User: A lone histidine sits in a loop at this site on the FAD assembly factor SdhE from Pseudomonadota, among hydrophobic and charged residues. What makes a 94-residue minibinder better suited to that surface?

Target: MHELDRVKREKLRWACRRGMLELDLFLVPFFENKYDSLPLAEQGNFEEMLHHTDPELLSWLMGHETPTVANIQTIVTKIREFRLQN

Starting binder: SPEEIRERRKKKLVKRGEKFLKRSLKIGEYPDENLILALDIAGGLIEKLKPYDVTEDFLKEIKESLRKAIKETDNEKIKEMARKRLEVLDEIAQ

In silico complex, binder last:
């Protein structure tokens, strides 16, 4: 269990690095500084969000489009708020 | 070759940066929060571009967008962020 949690977190760390600078500037600082403090349900929403394409993620995070799934919309809002405060 | 890899990365970064800025720095089209996020990300892009030679066209495009933001916005935070990015870009051009 402890080792599986460490492996899972390292997989997520790699998943945050999209290779698109705009996305990395949103995702990496949020993962490094906020992810561990999220409730488990919201951690799951973040994981689900990362399964989407780079164009979708960027469009949501920049506010050009709104996710249609409420759980994804919630976590996108938290990532945006994190950038706005820092 | 290492030079080809570096040039390919440079072209990709510049092309995406230009596309991002053209879409994201549109005054009056998006809420102030979206523009603040766009300026925040633009600052990070500028920092990542410093080790690379960027084209004059790219610099001209960004500077024009930033000057327009300073002139047209009523939001003092947006003016401050845009001025700071302009200062950094003017130093790169030297």
């Amino acid at each position: 269990m402890h080792e599986l949690d460490r492996v899972k977190r390292e997989k997520l760390r790699w998943a945050c690095r999209r290779g698109m600078l705009e996305l990395d500037l949103f995702l990496v600082p949020f993962f490094e500084n906020k992810y561990d403090s999220l409730p488990l349900a919201e951690q799951g929403n973040f994981e689900e969000m990362l399964h989407h394409t780079d164009p979708e993620l960027l469009s949501w995070l920049m506010g050009h489009e709104t996710p249609t799934v409420a759980n994804i919309q919630t976590i996108v809002t938290k990532i945006r708020e994190f950038r706005l405060q820092n | 070759s290492p030079e080809e890899i570096r040039e390919r990365r440079k072209k990709k970064l510049v092309k995406r940066g230009e596309k991002f800025l053209k879409r994201s720095l549109k005054i009056g089209e998006y809420p102030d929060e979206n523009l603040i996020l766009a300026l925040d990300i633009a600052g990070g892009l500028i920092e990542k571009l410093k080790p690379y030679d960027v084209t004059e066209d790219f610099l001209k495009e960004i500077k024009e967008s930033l000057r327009k933001a300073i002139k047209e916005t009523d939001n003092e935070k947006i003016k401050e962020m845009a001025r700071k990015r302009l200062e950094v870009l003017d130093e790169i051009a030297q």

Expert: All structures and binding changes here come from a computational model assessing predicted interfaces, and none is measured. At the start, the binder's first helix meets the target's Met20, Glu22, Met62 and His64. Its second helix covers the target's Leu21, Leu25, Phe26 and Leu84, and makes polar contacts with target Arg80 and Arg83.

User: What does swapping binder isoleucine 36 to lysine do?

Expert: The mutant ranks worse, so the starting design remains the current lead. Either side chain rests against target Leu84 from helix 2, though isoleucine may be the better hydrophobic partner. Elsewhere, binder Asn34 settles against target Gly63, and binder Arg16 loses its salt bridge to target Glu22.

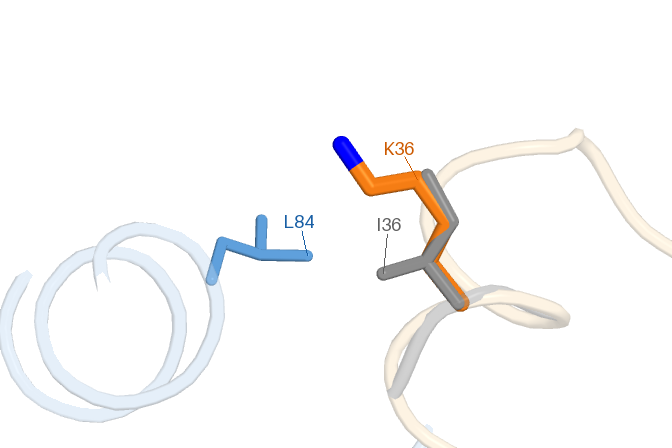
Isoleucine 36 to lysine beside target Leu84, with the old side chain gray, the new one orange and the target blue. Dashes in these pictures mark polar contacts in a single prediction; the description keeps to bonds found in a majority of the models.

User: And serine 24 to glutamate, in helix 1?

Expert: That swap is predicted to boost binding and is kept. Serine only grazes target Met62 and His64, whereas glutamate lies against both and hydrogen-bonds to the histidine, so its reach probably helps. Binder Glu33 also gains a salt bridge to target Arg80, although binder Arg23 lets go of His64 and binder Arg16 loses its bridge to target Glu22.

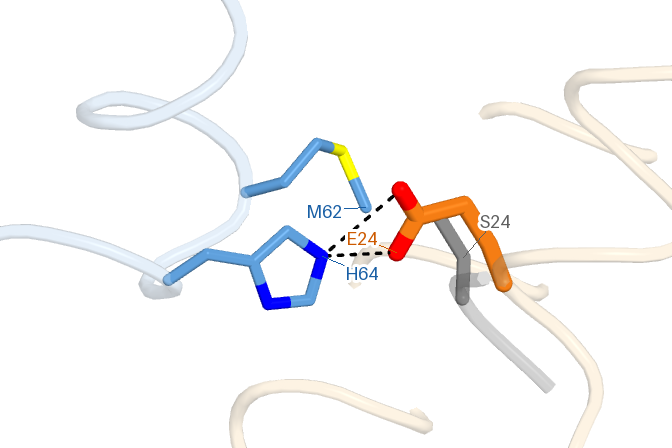
Serine 24 to glutamate, with target Met62 and His64.

User: What about asparagine 34 to leucine, glycine 44 to lysine and leucine 45 to valine?

Expert: Together they rank far worse, and the model finds no reliable placement. In the current lead's helix 2, Asn34 hydrogen-bonds to target Arg80, Gly44 skims target Leu25, and Leu45 meets target Leu21 and Leu25. A leucine side chain cannot make that hydrogen bond, but any of the swaps could be responsible.

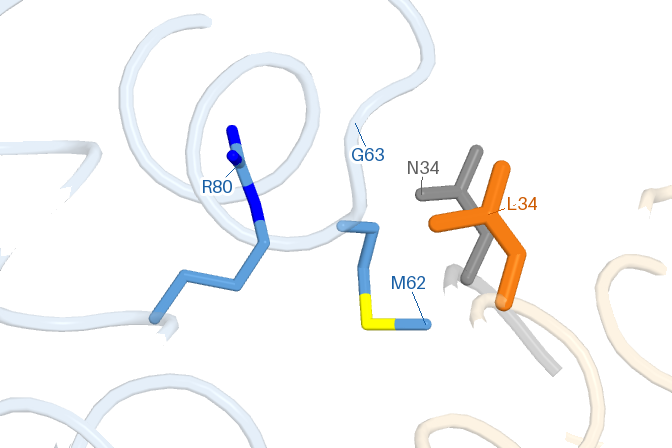
Asparagine 34 to leucine, with target Met62, Gly63 and Arg80.

User: How does isoleucine 36 to phenylalanine fare?

Expert: It is predicted to diminish binding sharply. The ring touches target Leu84 just as isoleucine does, so the contacts leave the drop unexplained.

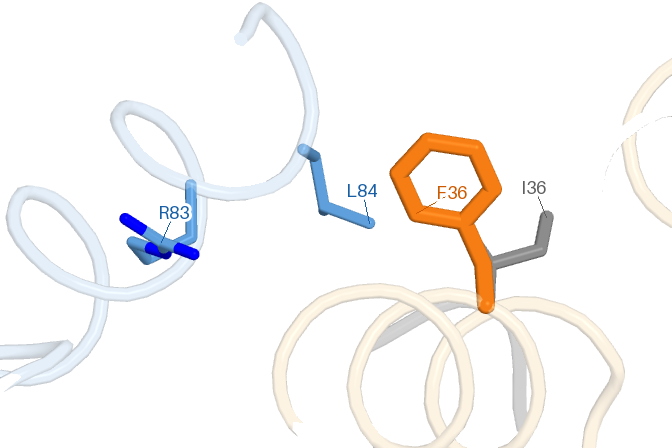
Isoleucine 36 to phenylalanine, near target Arg83 and Leu84.

User: Suppose glutamate 24 goes to tyrosine, glutamate 33 to proline and isoleucine 41 to leucine.

Expert: This mutant ranks far worse than the current lead. Tyr24 reaches target Leu58 but gives up the hydrogen bond to His64. Pro33 loses the salt bridge to target Arg80 and may disturb helix 2. Leu41 stays on the target's Leu25 and Phe26 while trading Glu22 for Met62. The swaps' separate costs are unknown.

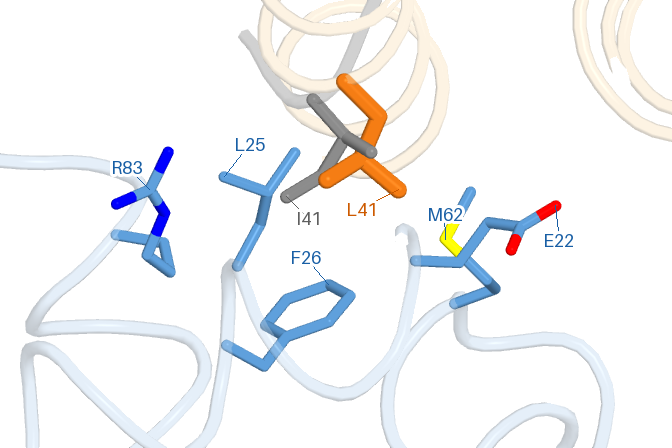
Isoleucine 41 to leucine, among target Glu22, Leu25, Phe26, Met62 and Arg83.

User: What happens with glutamate 33 to serine alone?

Expert: Predicted binding diminishes greatly. Glutamate pairs with target Arg80 and leans on target Leu84, while serine hardly reaches either. With no other contact changing, the loss of length, charge or both is the likely cause.

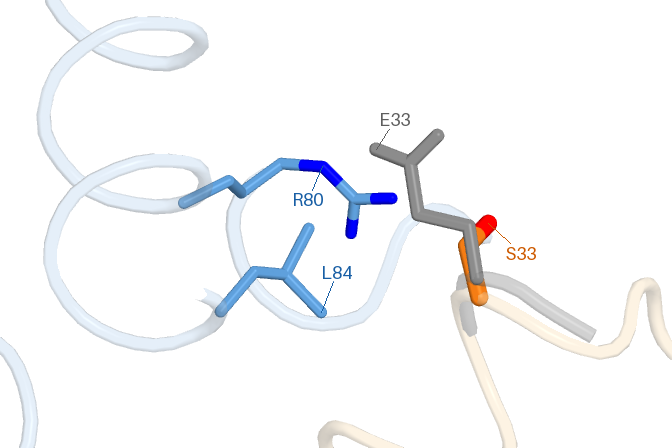
Glutamate 33 to serine, with target Arg80 and Leu84.

User: And isoleucine 27 to lysine, in the binder's loop?

Expert: It ranks far worse. Isoleucine has no lasting target contact, and lysine adds a hydrogen bond to target His64. However, binder Glu24 stops nestling against that histidine, and binder Leu13 and Phe20 lose target Leu21 and Leu58, respectively. New contacts form around target Arg83 and Leu84, suggesting a shift into a less favorable pose.

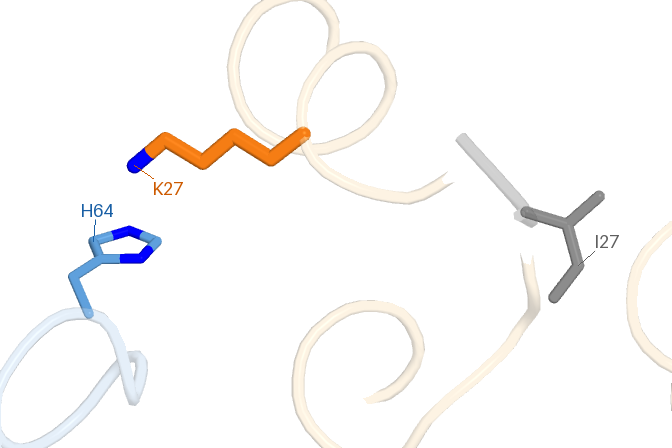
Isoleucine 27 to lysine beside target His64, with the old binder laid onto the new pose.

User: What comes of glutamate 33 to valine, asparagine 34 to tyrosine and leucine 37 to isoleucine?

Expert: The combination ranks far worse, with no trustworthy bound structure. In the current lead, each of these helix 2 residues contacts target Arg80. Removing its salt bridge and hydrogen bond together is a plausible cause, though no swap is isolated.

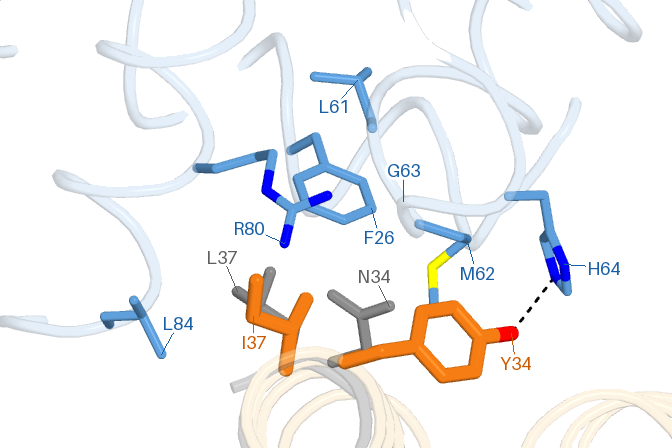
Leucine 37 to isoleucine and asparagine 34 to tyrosine, with target residues including Phe26, His64, Arg80 and Leu84.

User: How about phenylalanine 20 to tyrosine with leucine 37 to arginine?

Expert: The pair is predicted to diminish binding severely, and its pose is uncertain. Binder Phe20, in helix 1, normally lies against the target's Glu22, Leu58 and Met62, and binder Leu37 against the target's Arg80, Arg83 and Leu84. Those arginines might repel another, but the tyrosine could also contribute.

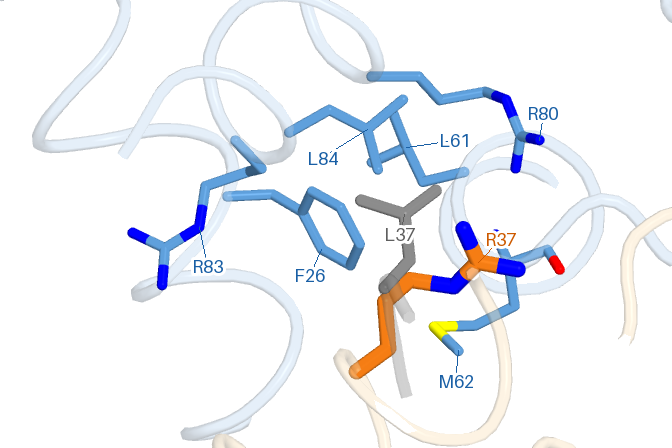
Leucine 37 to arginine, laid onto the earlier pose near target Phe26, Arg80, Arg83 and Leu84.

User: And asparagine 34 to aspartate with leucine 37 to isoleucine?

Expert: This mutant ranks better and becomes the current lead. Asp34 turns the hydrogen bond with target Arg80 into a salt bridge. Ile37 keeps the target's Arg80 and Leu84 and exchanges Arg83 for Phe26, while binder Asp40 and Ile41 close in on Arg83. Charge pairing and hydrophobic fit may both help.

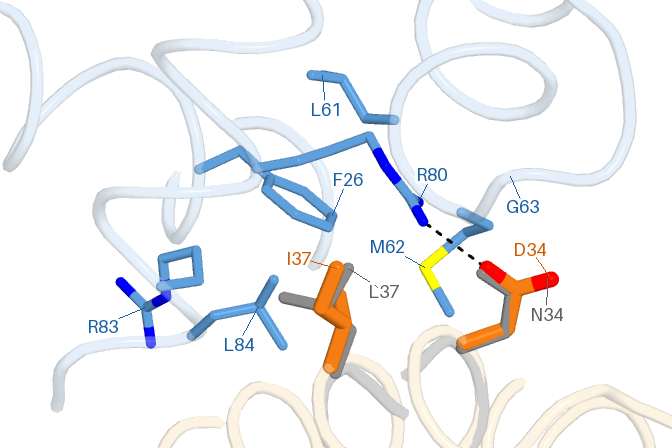
Leucine 37 to isoleucine and asparagine 34 to aspartate, with target residues including Phe26, Arg80, Arg83 and Leu84.

User: What do phenylalanine 20 to serine and tyrosine 30 to asparagine do?

Expert: They are predicted to diminish binding. Ser20 retains the target's Glu22 but loses Leu58 and Met62, and Asn30, in the loop, no longer holds target His64. Binder Asp40 and Ile41 also loosen around target Arg83. The smaller side chains probably cover too little surface between them.

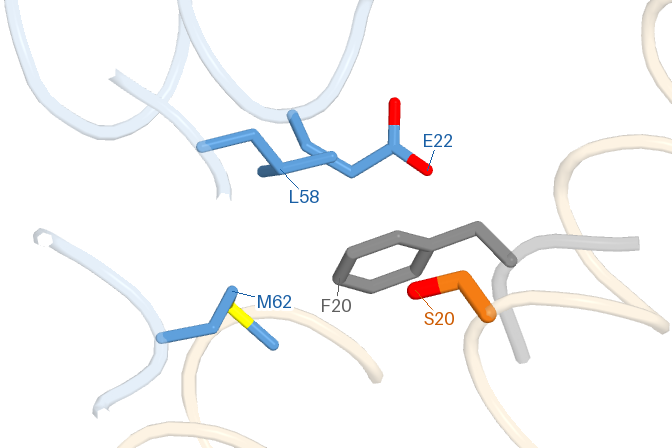
Phenylalanine 20 to serine, with target Glu22, Leu58 and Met62.

User: Consider phenylalanine 20 to tryptophan, aspartate 40 to glutamate and leucine 49 to valine.

Expert: That set ranks far worse. Trp20 loses target Leu58, and Val49 gives up a faint contact with target Leu21. Glu40 keeps its charge yet loses the salt bridge to target Arg83, hinting that length matters there, although the blame cannot be divided.

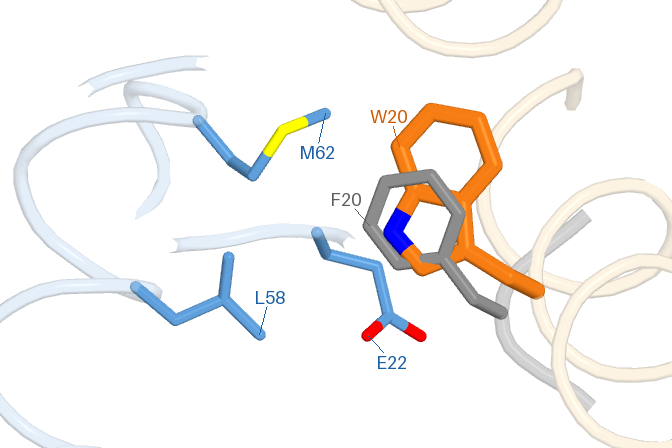
Phenylalanine 20 to tryptophan, with target Glu22, Leu58 and Met62.

User: What about glycine 17 to isoleucine, tyrosine 30 to lysine and isoleucine 36 to lysine?

Expert: These are predicted to boost binding, and all three are carried forward. Lys30 hydrogen-bonds to target His64 where tyrosine simply rests on it, and binder Arg16 regains its salt bridge to target Glu22. Ile17, like glycine, has no lasting target contact, but might steady helix 1. Lys36 still touches target Leu84. Since it ranks worse alone in the starting design, the other changes may offset or remove its cost.

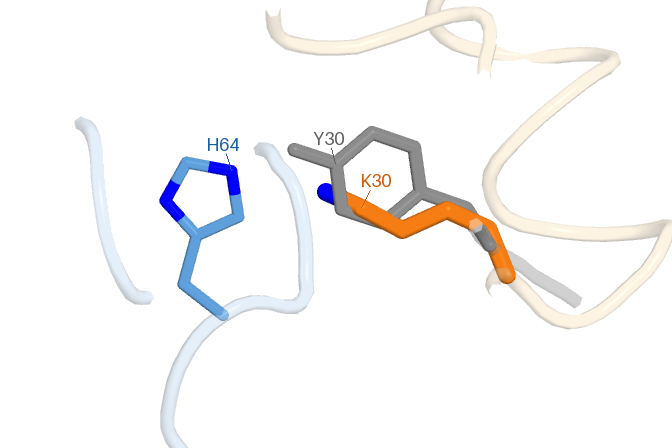
Tyrosine 30 to lysine, beside target His64.

User: How does isoleucine 37 to glutamate fare?

Expert: It ranks far worse, and the model cannot settle on a pose. Isoleucine sits among the target's Phe26, Arg80 and Leu84. Burying a carboxylate there probably costs more than the nearby arginine can repay.

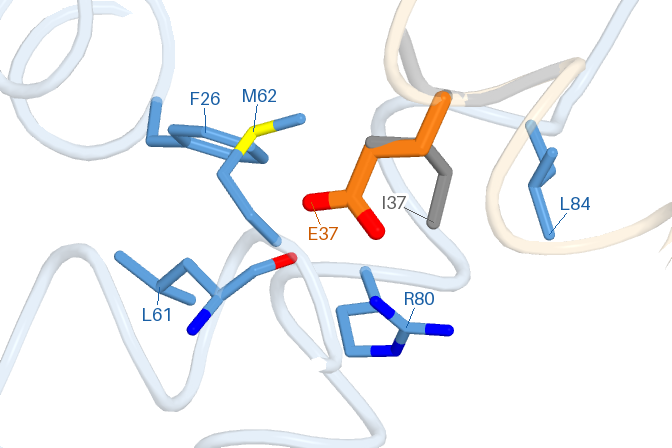
Isoleucine 37 to glutamate, laid onto the earlier pose near target Phe26, Leu61, Met62, Arg80 and Leu84.

User: And arginine 16 to methionine with leucine 45 to histidine?

Expert: Predicted binding diminishes steeply, with no dependable structure to inspect. Methionine cannot keep the salt bridge to target Glu22, and histidine is a more polar partner for target Leu21 and Leu25. Either swap could matter.

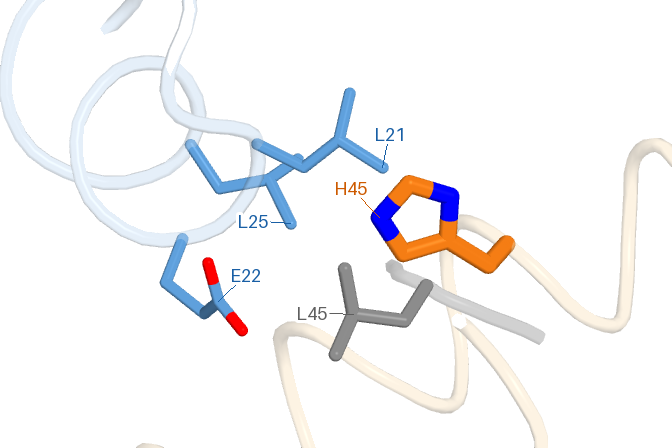
Leucine 45 to histidine, laid onto the earlier pose beside target Leu21, Glu22 and Leu25.

User: What does phenylalanine 20 to leucine do?

Expert: The ranking is essentially unchanged, so the current lead keeps phenylalanine. Leucine leaves target Glu22 and only brushes target Met62, while binder Arg16 now lies against Glu22, perhaps compensating. The ring appears dispensable in this setting.

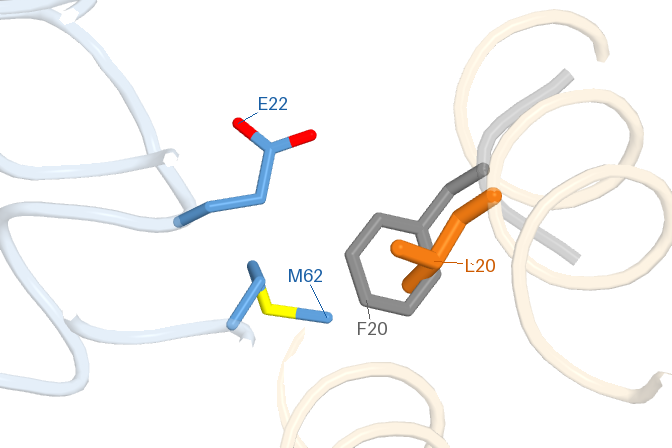
Phenylalanine 20 to leucine, with target Glu22 and Met62.

User: How about arginine 16 to glycine, isoleucine 37 to aspartate and alanine 38 to glutamate?

Expert: The mutant ranks far worse and has no convincing placement. Glycine cannot bridge to target Glu22. The acids replace helix 2 side chains that meet target Phe26 and Leu84 or skim target Met62, so charge on a hydrophobic patch is one likely problem.

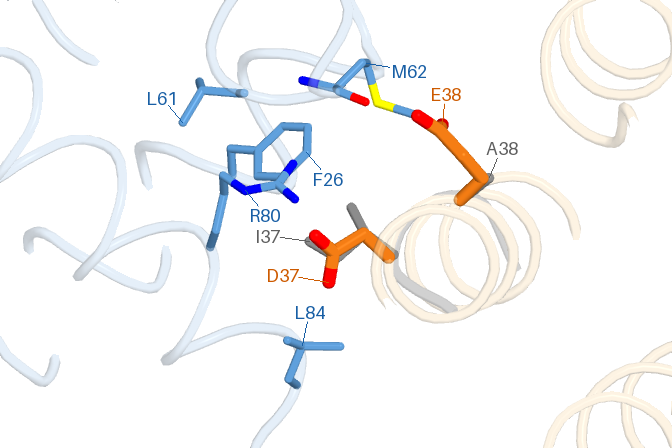
Isoleucine 37 to aspartate and alanine 38 to glutamate, laid onto the earlier pose near target Phe26, Leu61, Met62, Arg80 and Leu84.

User: Which design ranks best overall, and what does this target want?

Expert: The best carries Ile17, Glu24, Lys30, Asp34, Lys36 and Ile37. It ranks far better than the start, and its interface is predicted with confidence.

Final binder: SPEEIRERRKKKLVKRIEKFLKRELKIGEKPDEDLKIALDIAGGLIEKLKPYDVTEDFLKEIKESLRKAIKETDNEKIKEMARKRLEVLDEIAQ

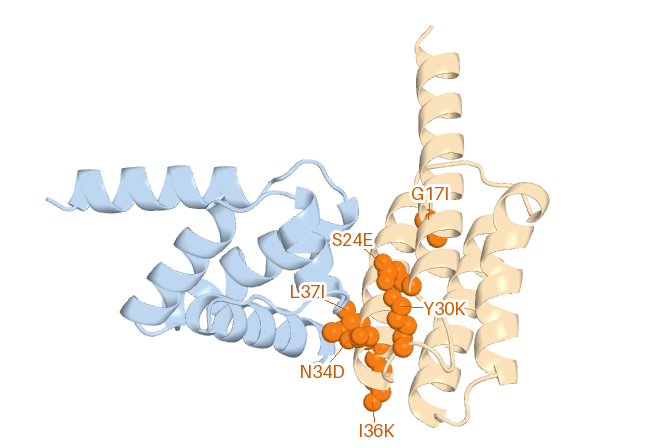
The whole final complex, with the target pale blue, the binder pale orange and side chains that differ from the start as orange spheres.

The predictions favor a hydrophobic stripe along binder helix 2, with Ile37 on target Phe26 and Leu84, Ile41 on target Leu25 and Phe26, and Leu45 on target Leu21 and Leu25. Beside it, they favor short acids facing the target's arginines: Asp34 for Arg80 and Asp40 for Arg83. Binder Glu33 also seems worth keeping, although in the final complex it rests on target Leu84 without its earlier salt bridge.

Target His64 appears to suit long hydrogen-bonding partners, here binder Glu24 and Lys30, while target Glu22 pairs with binder Arg16. Binder position 20 accepts phenylalanine or leucine.

The predictions argue against charge at binder position 37, serine at 33, phenylalanine at 36 and lysine at 27. Combinations that strip the target's arginines of their polar partners also rank poorly.